The target is an Ecp2 effector protein domain-containing protein from Pleosporales.

Target sequence: MRGLSLTRTTTTLLLALGAGLATGDDTVTSGRIKVQLFAAPGYLSEVSVDAYNNVCLSLDNNLIDGLVQSILVGGHDVATVLQRNDSWNCRFYDNYDCEGDMDTYLTVPDGVNNLGSYGWATRIHGLRCRNFDLGDD

Starting nanobody, numbered sequentially along its chain: QLQLVESGGGLVQAGGSMRLSCAASGFSSNSIIGWHRQAPGKQRELVAKILGDIKEYDDSVKGRFTISRDNTKNTVYLQMNSLKVEDTAVYYCAALDPQLEDSKQYWGQGTQVTVSS

The two are predicted to dock like this:
Amino acid sequence: MRGLSLTRTTTTLLLALGAGLATGDDTVTSGRIKVQLFAAPGYLSEVSVDAYNNVCLSLDNNLIDGLVQSILVGGHDVATVLQRNDSWNCRFYDNYDCEGDMDTYLTVPDGVNNLGSYGWATRIHGLRCRNFDLGDD
Amino acid sequence: QLQLVESGGGLVQAGGSMRLSCAASGFSSNSIIGWHRQAPGKQRELVAKILGDIKEYDDSVKGRFTISRDNTKNTVYLQMNSLKVEDTAVYYCAALDPQLEDSKQYWGQGTQVTVSS
């Protein structure tokens, strides 16, 4: 009978999944978060960019510029993004300099599956993310 | 192997026309492909880009330039009409393909366009 060997294999798989998730793709670090920009709603046509803490990332000369219709912050899929346990928060600007008051940006802590629902489809030209765990203020 | 090769540049009189070609080997039909240009002493700037049926142009070239794509030849074209001296630049093809694992924007080596008055 083959019962108990499979149980140990299952336990090893669970530990590997936990360890792999903790040590894998560093999409989120203390100083840098990966942001996925999509040229279609619903997380289709993904482009990955690196946002450093409190540094404006201009999309000038990036082909995704003016095409962004959905966003995921800190992961490549919704499940990964929703499992984040950090203090990163991102602002997405309608300008290349990440400047201006509240009318010039959209705040996105995790994701937006359809920027058109917020009147922000294709308006994004820059982004600035901050990790509030660093106490930068 | 991923490769972007521009061709069709050269010397043209103001008011003339020219067509640039970008052979985009290894990029999928879902890639975003565009033309950028860089004049001496200036920053590189987007001229036009294409994603499927979506075409976007810099305001300075709207109505004069047309981007098009032939998926059977893996080639993107920039038809430039009513050329002006200020269109003089090195023109670069660029590609961004969501199906590539690194999501990296690739650049060609450029082709010179010179518009004489």

Every structure and every effect on binding described here is computed, and none has been measured.

## Trial 1: S31A+L51Y

Q: The binder's Ser31, in CDR1, has no lasting contact with the target, and its Leu51, in CDR2, only grazes target Ala39 and Leu67. What does S31A+L51Y do?

A: The variant is predicted to bind more tightly and becomes the template, the design on which further edits are made. Tyr51 rests against target Ala39 and Leu67 and hydrogen-bonds to Ser45, while Ala31 stays out of contact. The longer, hydroxyl-tipped tyrosine is the likelier cause, though this pair of edits cannot establish that.

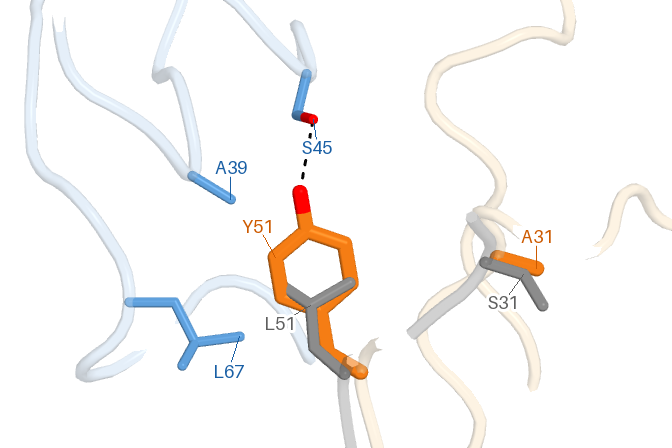
S31A+L51Y is shown with target Ala39, Ser45 and Leu67, with old side chains in gray, new ones in orange and target residues in blue. Dashes in these pictures mark polar contacts in a single prediction; some don't hold up in repeat predictions, and the text doesn't count them.

## Trial 2: I32A

Q: Ile32, in CDR1, sits against target Leu63, Ile64 and Leu67. How does I32A fare?

A: It is a large predicted loss, and the binder can no longer be placed reliably on the target. Alanine's methyl group is probably too short to cover these hydrophobic loop residues.

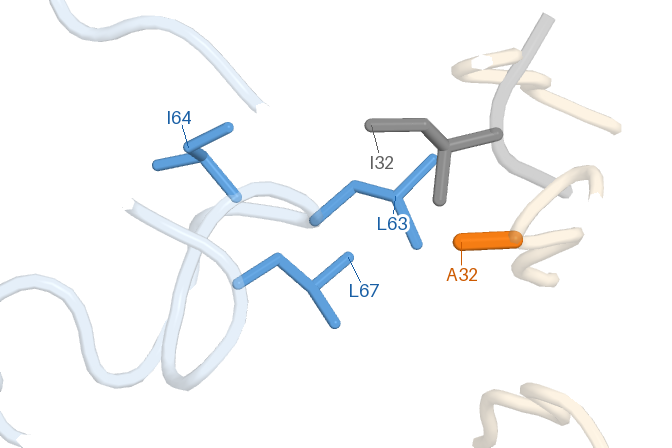
I32A is shown with target Leu63, Ile64 and Leu67.

## Trial 3: A94V

Q: Ala94, at the start of CDR3, just reaches target Leu63. What follows from A94V?

A: The result is a predicted gain, and Val94 joins the template. Valine presses against target Leu63, plausibly filling space that alanine leaves open. Elsewhere, binder Ile54 meets target Leu67, and binder Ser103 hydrogen-bonds to the backbone of target Ser48. In exchange, binder His36 and Gln105 lose their packing against target Leu63, and binder Arg44 loses a backbone hydrogen bond with target Asn61.

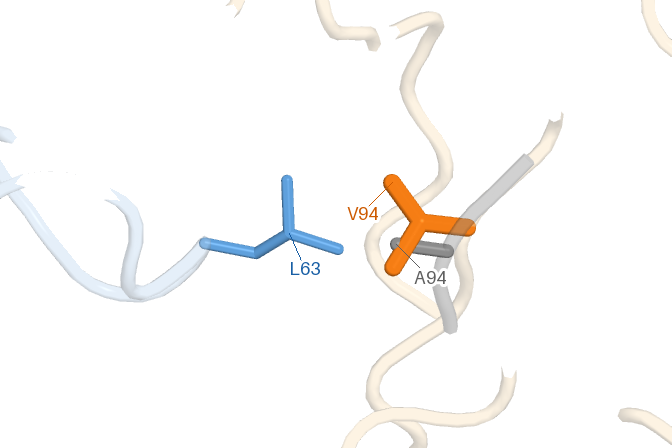
A94V appears beside target Leu63.

## Trial 4: Y51L

Q: The template's Tyr51 lies against target Ala39 and Leu67 and hydrogen-bonds to Ser45. What happens with Y51L?

A: The variant is predicted to bind much more weakly. Leucine hardly reaches target Ala39 and Leu67 and cannot bond to Ser45. Binder Ile54 also leaves target Leu67, although binder Pro98 picks up target Glu46. Since Ala31 is still present, this trial isolates the value of the tyrosine.

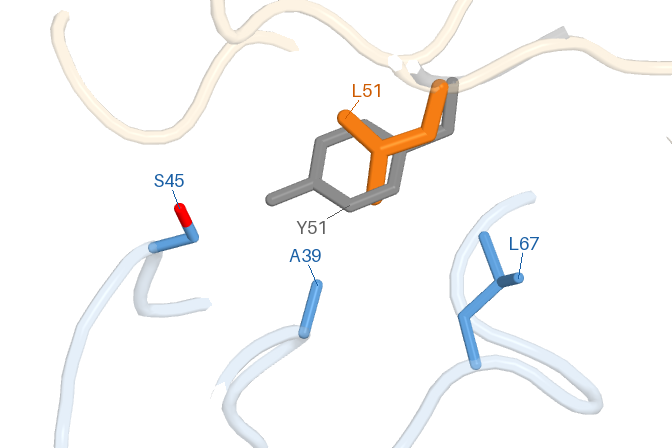
Y51L is drawn with target Ala39, Ser45 and Leu67.

## Trial 5: I32L

Q: Binder Ile32 touches target Leu63, Ile64 and Leu67. What is the effect of I32L, which swaps it for an isomer?

A: Predicted binding is far worse, and no dependable bound arrangement emerges. Leucine matches isoleucine in size but branches one carbon farther from the backbone, which suggests that shape matters here as well as hydrophobicity.

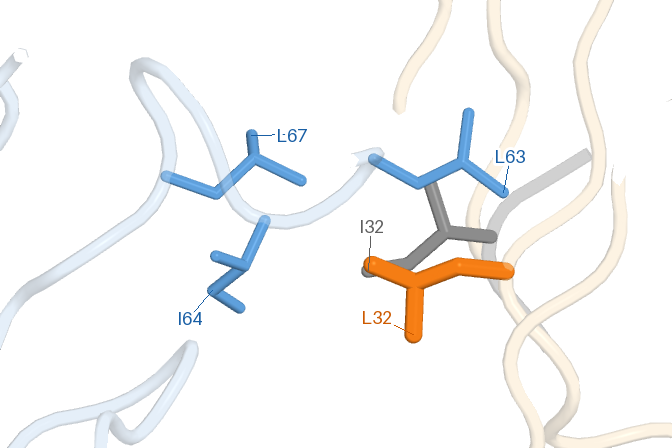
I32L is seen with target Leu63, Ile64 and Leu67.

## Trial 6: E56I

Q: Glu56, in CDR2, brushes target Asp65, Gly66 and Leu67. How does E56I compare with the template?

A: It is predicted to bind better, and the edit is carried forward. Ile56 settles against target Leu67. The benefit may come from covering more of that leucine, from removing a negative charge near target Asp65, or from both.

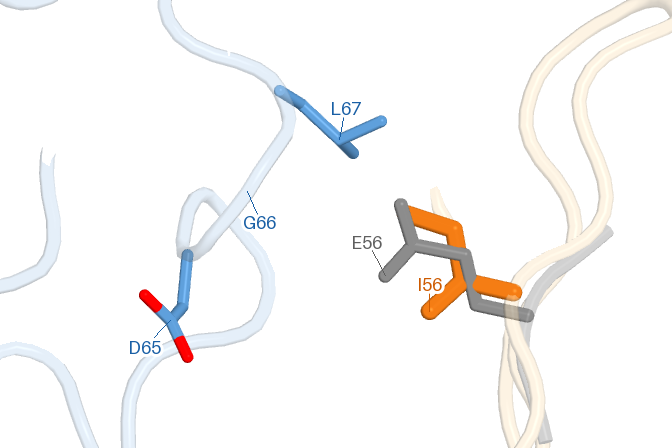
E56I is shown with target Asp65, Gly66 and Leu67.

## Trial 7: S103Y

Q: Ser103, in CDR3, touches Ser48 on a target strand and hydrogen-bonds to its backbone. What does S103Y bring?

A: It brings a large predicted loss. Tyrosine spreads across target Glu46, Val47 and Ser48, and binder His36 and Arg44 gain contacts with target Asn61, but the bond to Ser48 disappears. A short side chain that holds its hydroxyl at the strand's backbone seems to be worth more than the wider coverage.

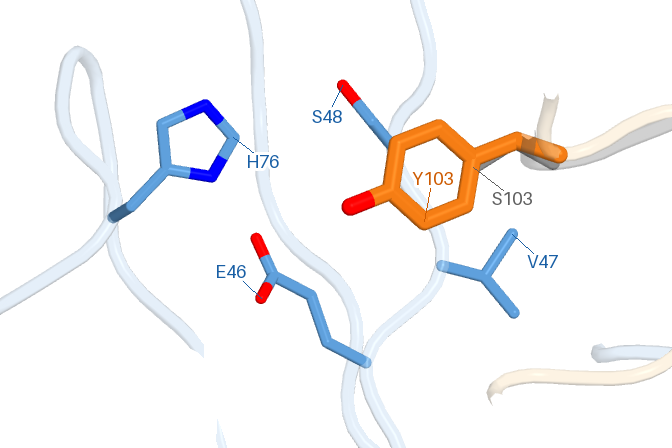
S103Y appears with target Glu46, Val47, Ser48 and His76.

## Trial 8: L96F

Q: Leu96, in CDR3, bridges Val47 on the target's strand and Leu63 on its loop. How does L96F turn out?

A: The variant is predicted to bind far more weakly, and its position on the target becomes uncertain. A broad, rigid ring may not fit the space that leucine occupies.

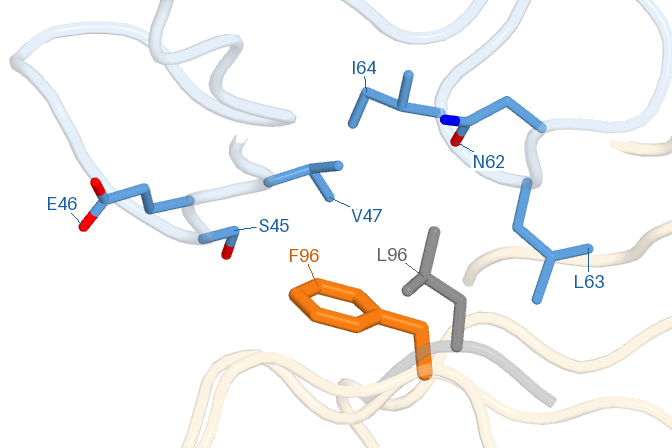
L96F is drawn among target residues including Val47, Asn62, Leu63 and Ile64.

## Trial 9: I32L

Q: The template now carries Ile56, and its Ile32 still contacts target Leu63, Ile64 and Leu67. What does I32L do in this setting?

A: It is again predicted to bind worse, though by less than in trial 5. This time leucine touches the same target residues as isoleucine, so the contacts do not explain the loss. A subtler mismatch in shape would fit both trials.

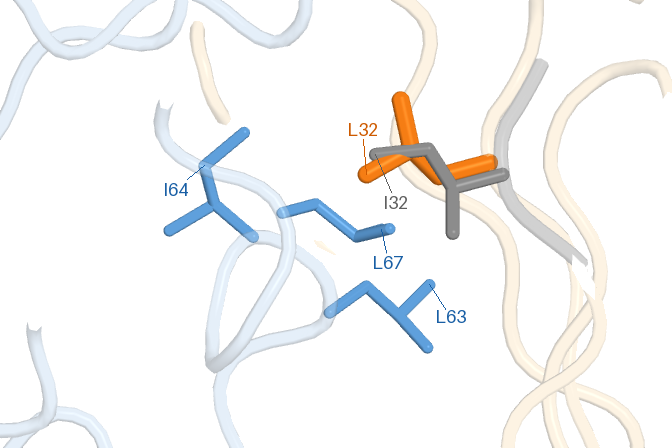
I32L is pictured with target Leu63, Ile64 and Leu67.

## Trial 10: K49G+Y51L

Q: Lys49, in CDR2, lies along target Leu63 and hydrogen-bonds to the backbone of Leu63 and Asp65. Binder Tyr51 engages target Ala39, Ser45 and Leu67. What comes of K49G+Y51L?

A: The predicted loss is large, with no trustworthy model of the complex. Glycine has no side chain to replace lysine's hydrogen bonds. However, Y51L alone is already very costly in trial 4, so the share due to K49G is unknown.

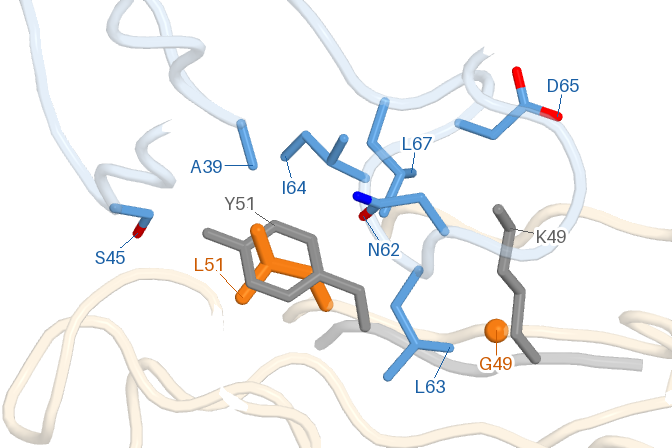
K49G+Y51L is shown with target residues including Ala39, Ser45, Leu63, Asp65 and Leu67.

## Trial 11: L96A

Q: Binder Leu96 contacts target Val47 and Leu63. What happens when L96A shortens it?

A: The variant is predicted to bind much worse and finds no convincing placement. Alanine probably leaves a gap between the target's strand and loop. Together with L96F, this points to a site that needs a side chain of intermediate size.

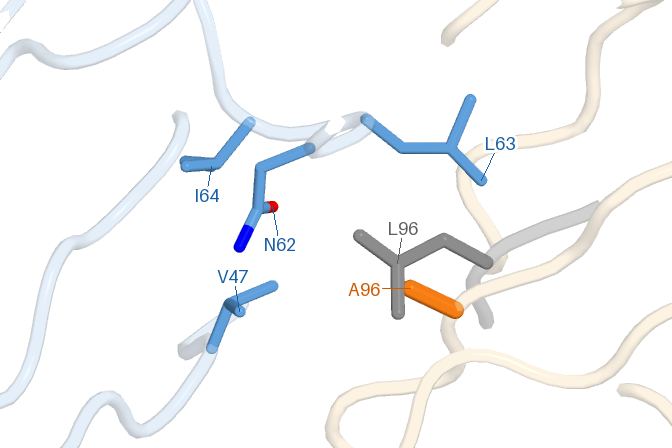
L96A is seen with target Val47, Asn62, Leu63 and Ile64.

## Trial 12: A95F+L96I

Q: In CDR3, Ala95 skims target Leu63, while Leu96 rests on target Val47 and Leu63. How does A95F+L96I fare?

A: The pair gives a large predicted loss. Ile96 keeps leucine's partners, and Phe95 makes no more contact than alanine. Binder Ser103 parts from target Ser48, and binder Ile54 from target Leu67. New packing, of binder His36 with target Asn61 and Leu63 and of binder Tyr51 with target Ser45, does not compensate. The added ring or the altered branching may shift the binder, but neither edit is tested alone.

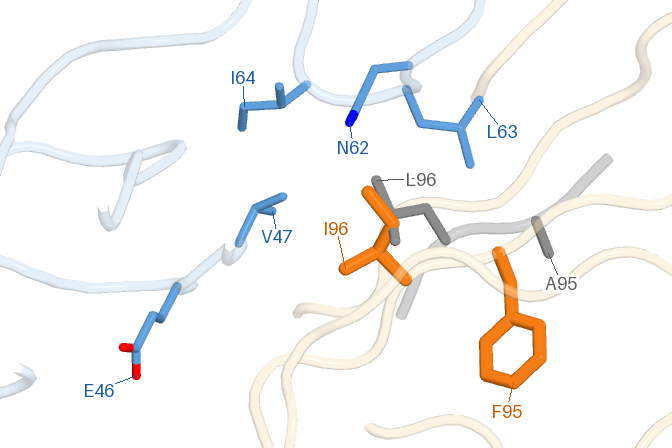
A95F+L96I appears with target Glu46, Val47, Asn62, Leu63 and Ile64.

## Trial 13: N30G

Q: In the template, Asn30 of CDR1 hydrogen-bonds to target Ser45. What is the effect of N30G?

A: Predicted binding is essentially unchanged, and the template keeps Asn30. Glycine makes no persistent contact, so this hydrogen bond appears dispensable, perhaps because binder Tyr51 also offers target Ser45 a partner.

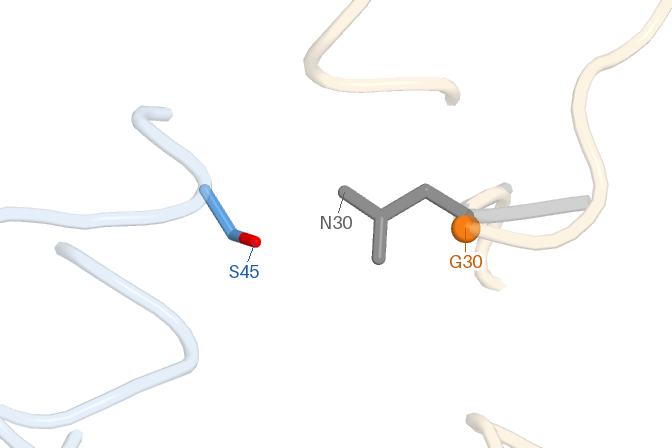
N30G is drawn beside target Ser45.

## Trial 14: I56L+P98F

Q: Binder Ile56 leans on target Leu67, and Pro98, in CDR3, on target Ser45. What does I56L+P98F do?

A: The variant is predicted to bind about as well as the template, and neither edit is kept. Leu56 still meets target Leu67, while Phe98 reaches target Ala39, Ser45, Glu46, Val47 and Ile64. Binder Ser103 also gains target Val47. The extra contacts bring no net benefit, either because both edits are neutral or because one offsets the other.

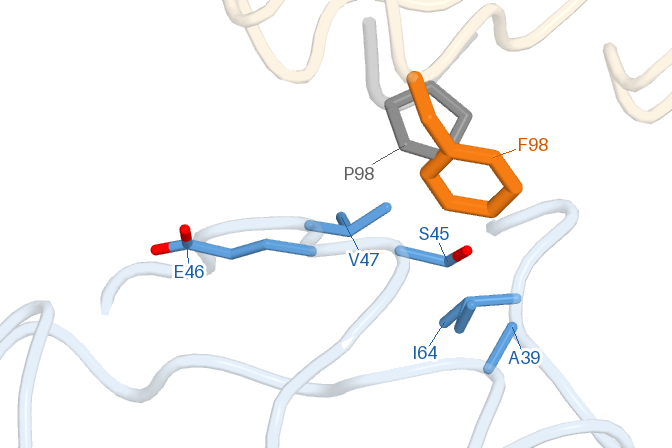
P98F is shown with target Ala39, Ser45, Glu46, Val47 and Ile64.

## Trial 15: K49S+Y51P

Q: Binder Lys49 bonds to the target's backbone at Leu63 and Asp65, and binder Tyr51 contacts target Ala39, Ser45 and Leu67. What follows from K49S+Y51P?

A: Binding is predicted to be far weaker, and the complex cannot be modelled with confidence. Serine is probably too short to make lysine's bonds, while proline lacks tyrosine's reach and may distort CDR2. Their separate costs cannot be told apart.

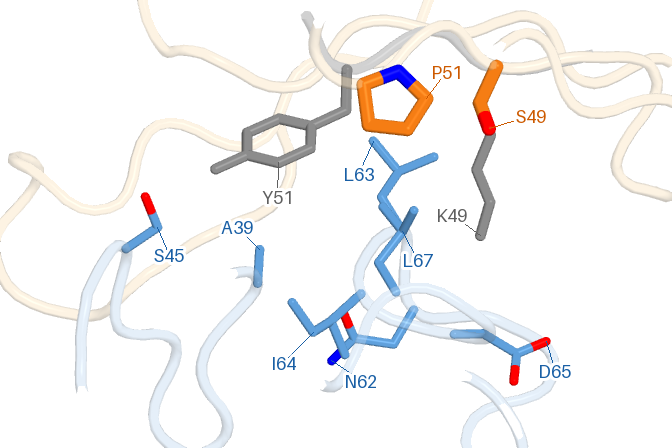
K49S+Y51P is overlaid on the template's pose, with target residues including Ala39, Ser45, Leu63, Asp65 and Leu67.

## Trial 16: P98Y

Q: Binder Pro98 touches target Ser45. How does P98Y turn out?

A: It is a large predicted loss, leaving no reliable binding geometry. Bulk alone is a doubtful explanation, since phenylalanine is tolerated here alongside I56L. Tyrosine's hydroxyl may be hard to accommodate, but the two variants also differ at binder position 56.

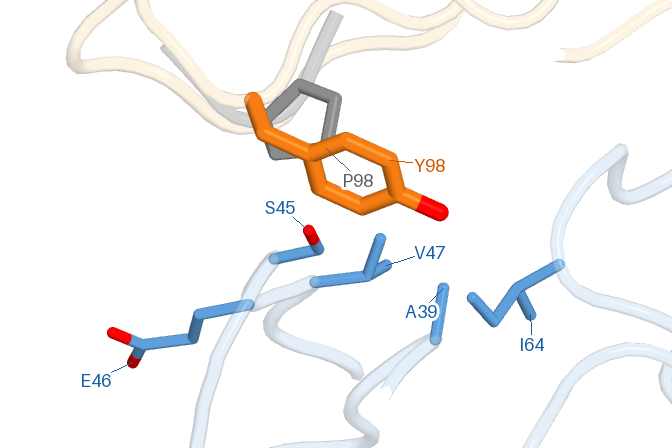
P98Y is pictured with target Ala39, Ser45, Glu46, Val47 and Ile64.

## Trial 17: N30Q+S103Y

Q: Binder Asn30 hydrogen-bonds to target Ser45, and binder Ser103 to the backbone of target Ser48. What comes of N30Q+S103Y?

A: The variant is predicted to bind much more weakly. Gln30 only grazes target Ser45, and Tyr103 covers target Glu46, Val47, Ser48 and His76 without the backbone bond. S103Y is the likely cause, since it gives a large predicted loss by itself and position 30 tolerates glycine.

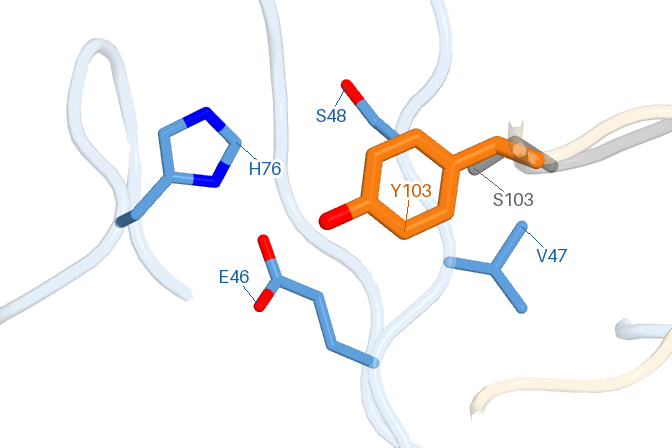
S103Y is seen with target Glu46, Val47, Ser48 and His76.

## Trial 18: Y51V

Q: Binder Tyr51 packs against target Ala39 and Leu67 and bonds to Ser45. What does Y51V do?

A: Predicted binding is far worse, with no well-defined position for the binder. Like leucine, valine is hydrophobic but lacks the ring and hydroxyl, which probably let tyrosine span this patch.

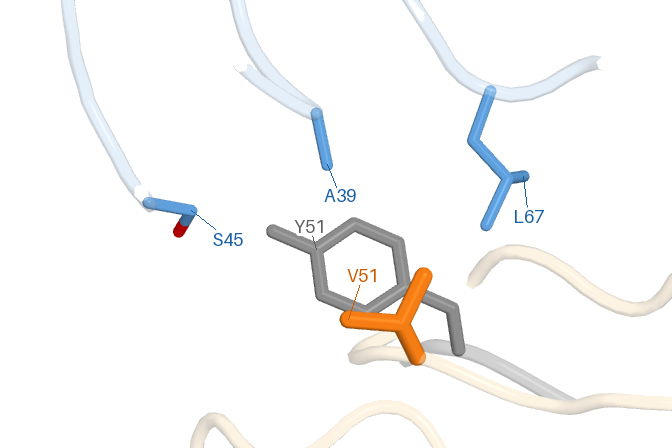
Y51V appears with target Ala39, Ser45 and Leu67.

## What the target wants

The best design in the series is the template from trial 6, carrying S31A+L51Y+E56I+A94V. It is predicted to bind far more tightly than the starting nanobody, and its interface is modelled with moderate confidence.

Final sequence: QLQLVESGGGLVQAGGSMRLSCAASGFSSNAIIGWHRQAPGKQRELVAKIYGDIKIYDDSVKGRFTISRDNTKNTVYLQMNSLKVEDTAVYYCVALDPQLEDSKQYWGQGTQVTVSS

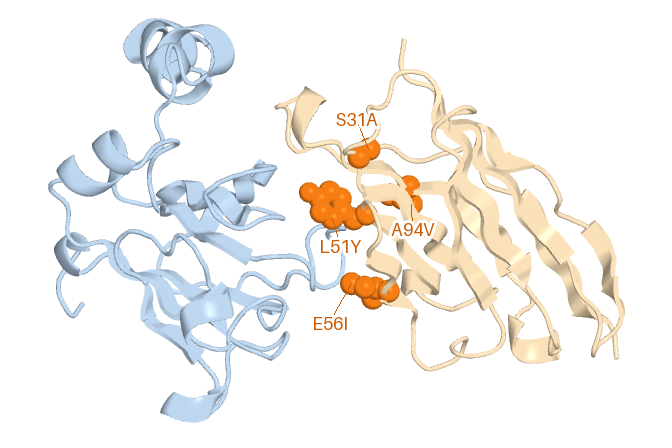
The final complex is shown with the target in pale blue, the binder in pale orange and the side chains that differ from the start as orange spheres.

The predictions favor a binder that surrounds the target's Leu63 and Leu67 with well-fitted hydrophobic side chains. On the binder, that means isoleucine at 32, valine at 94 and leucine at 96, which also reaches target Val47. Position 56 does better with isoleucine than with glutamate. Tyrosine is favored at 51, where it combines packing against target Ala39 and Leu67 with a hydrogen bond to Ser45.

Around this core, the favored design bonds to the target's backbone through binder Ser103, Lys49 and Gln105. The support for a small polar residue at 103 is the most direct, since Lys49 is only edited together with Tyr51 and Gln105 is never edited. Binder Asn30 appears to matter little.

The predictions argue against shrinking or rebranching Ile32, putting alanine or phenylalanine at 96, replacing Tyr51 with a smaller aliphatic residue, and placing tyrosine at 98 or 103. They favor a close fit and preserved backbone hydrogen bonds over simply touching more of the target.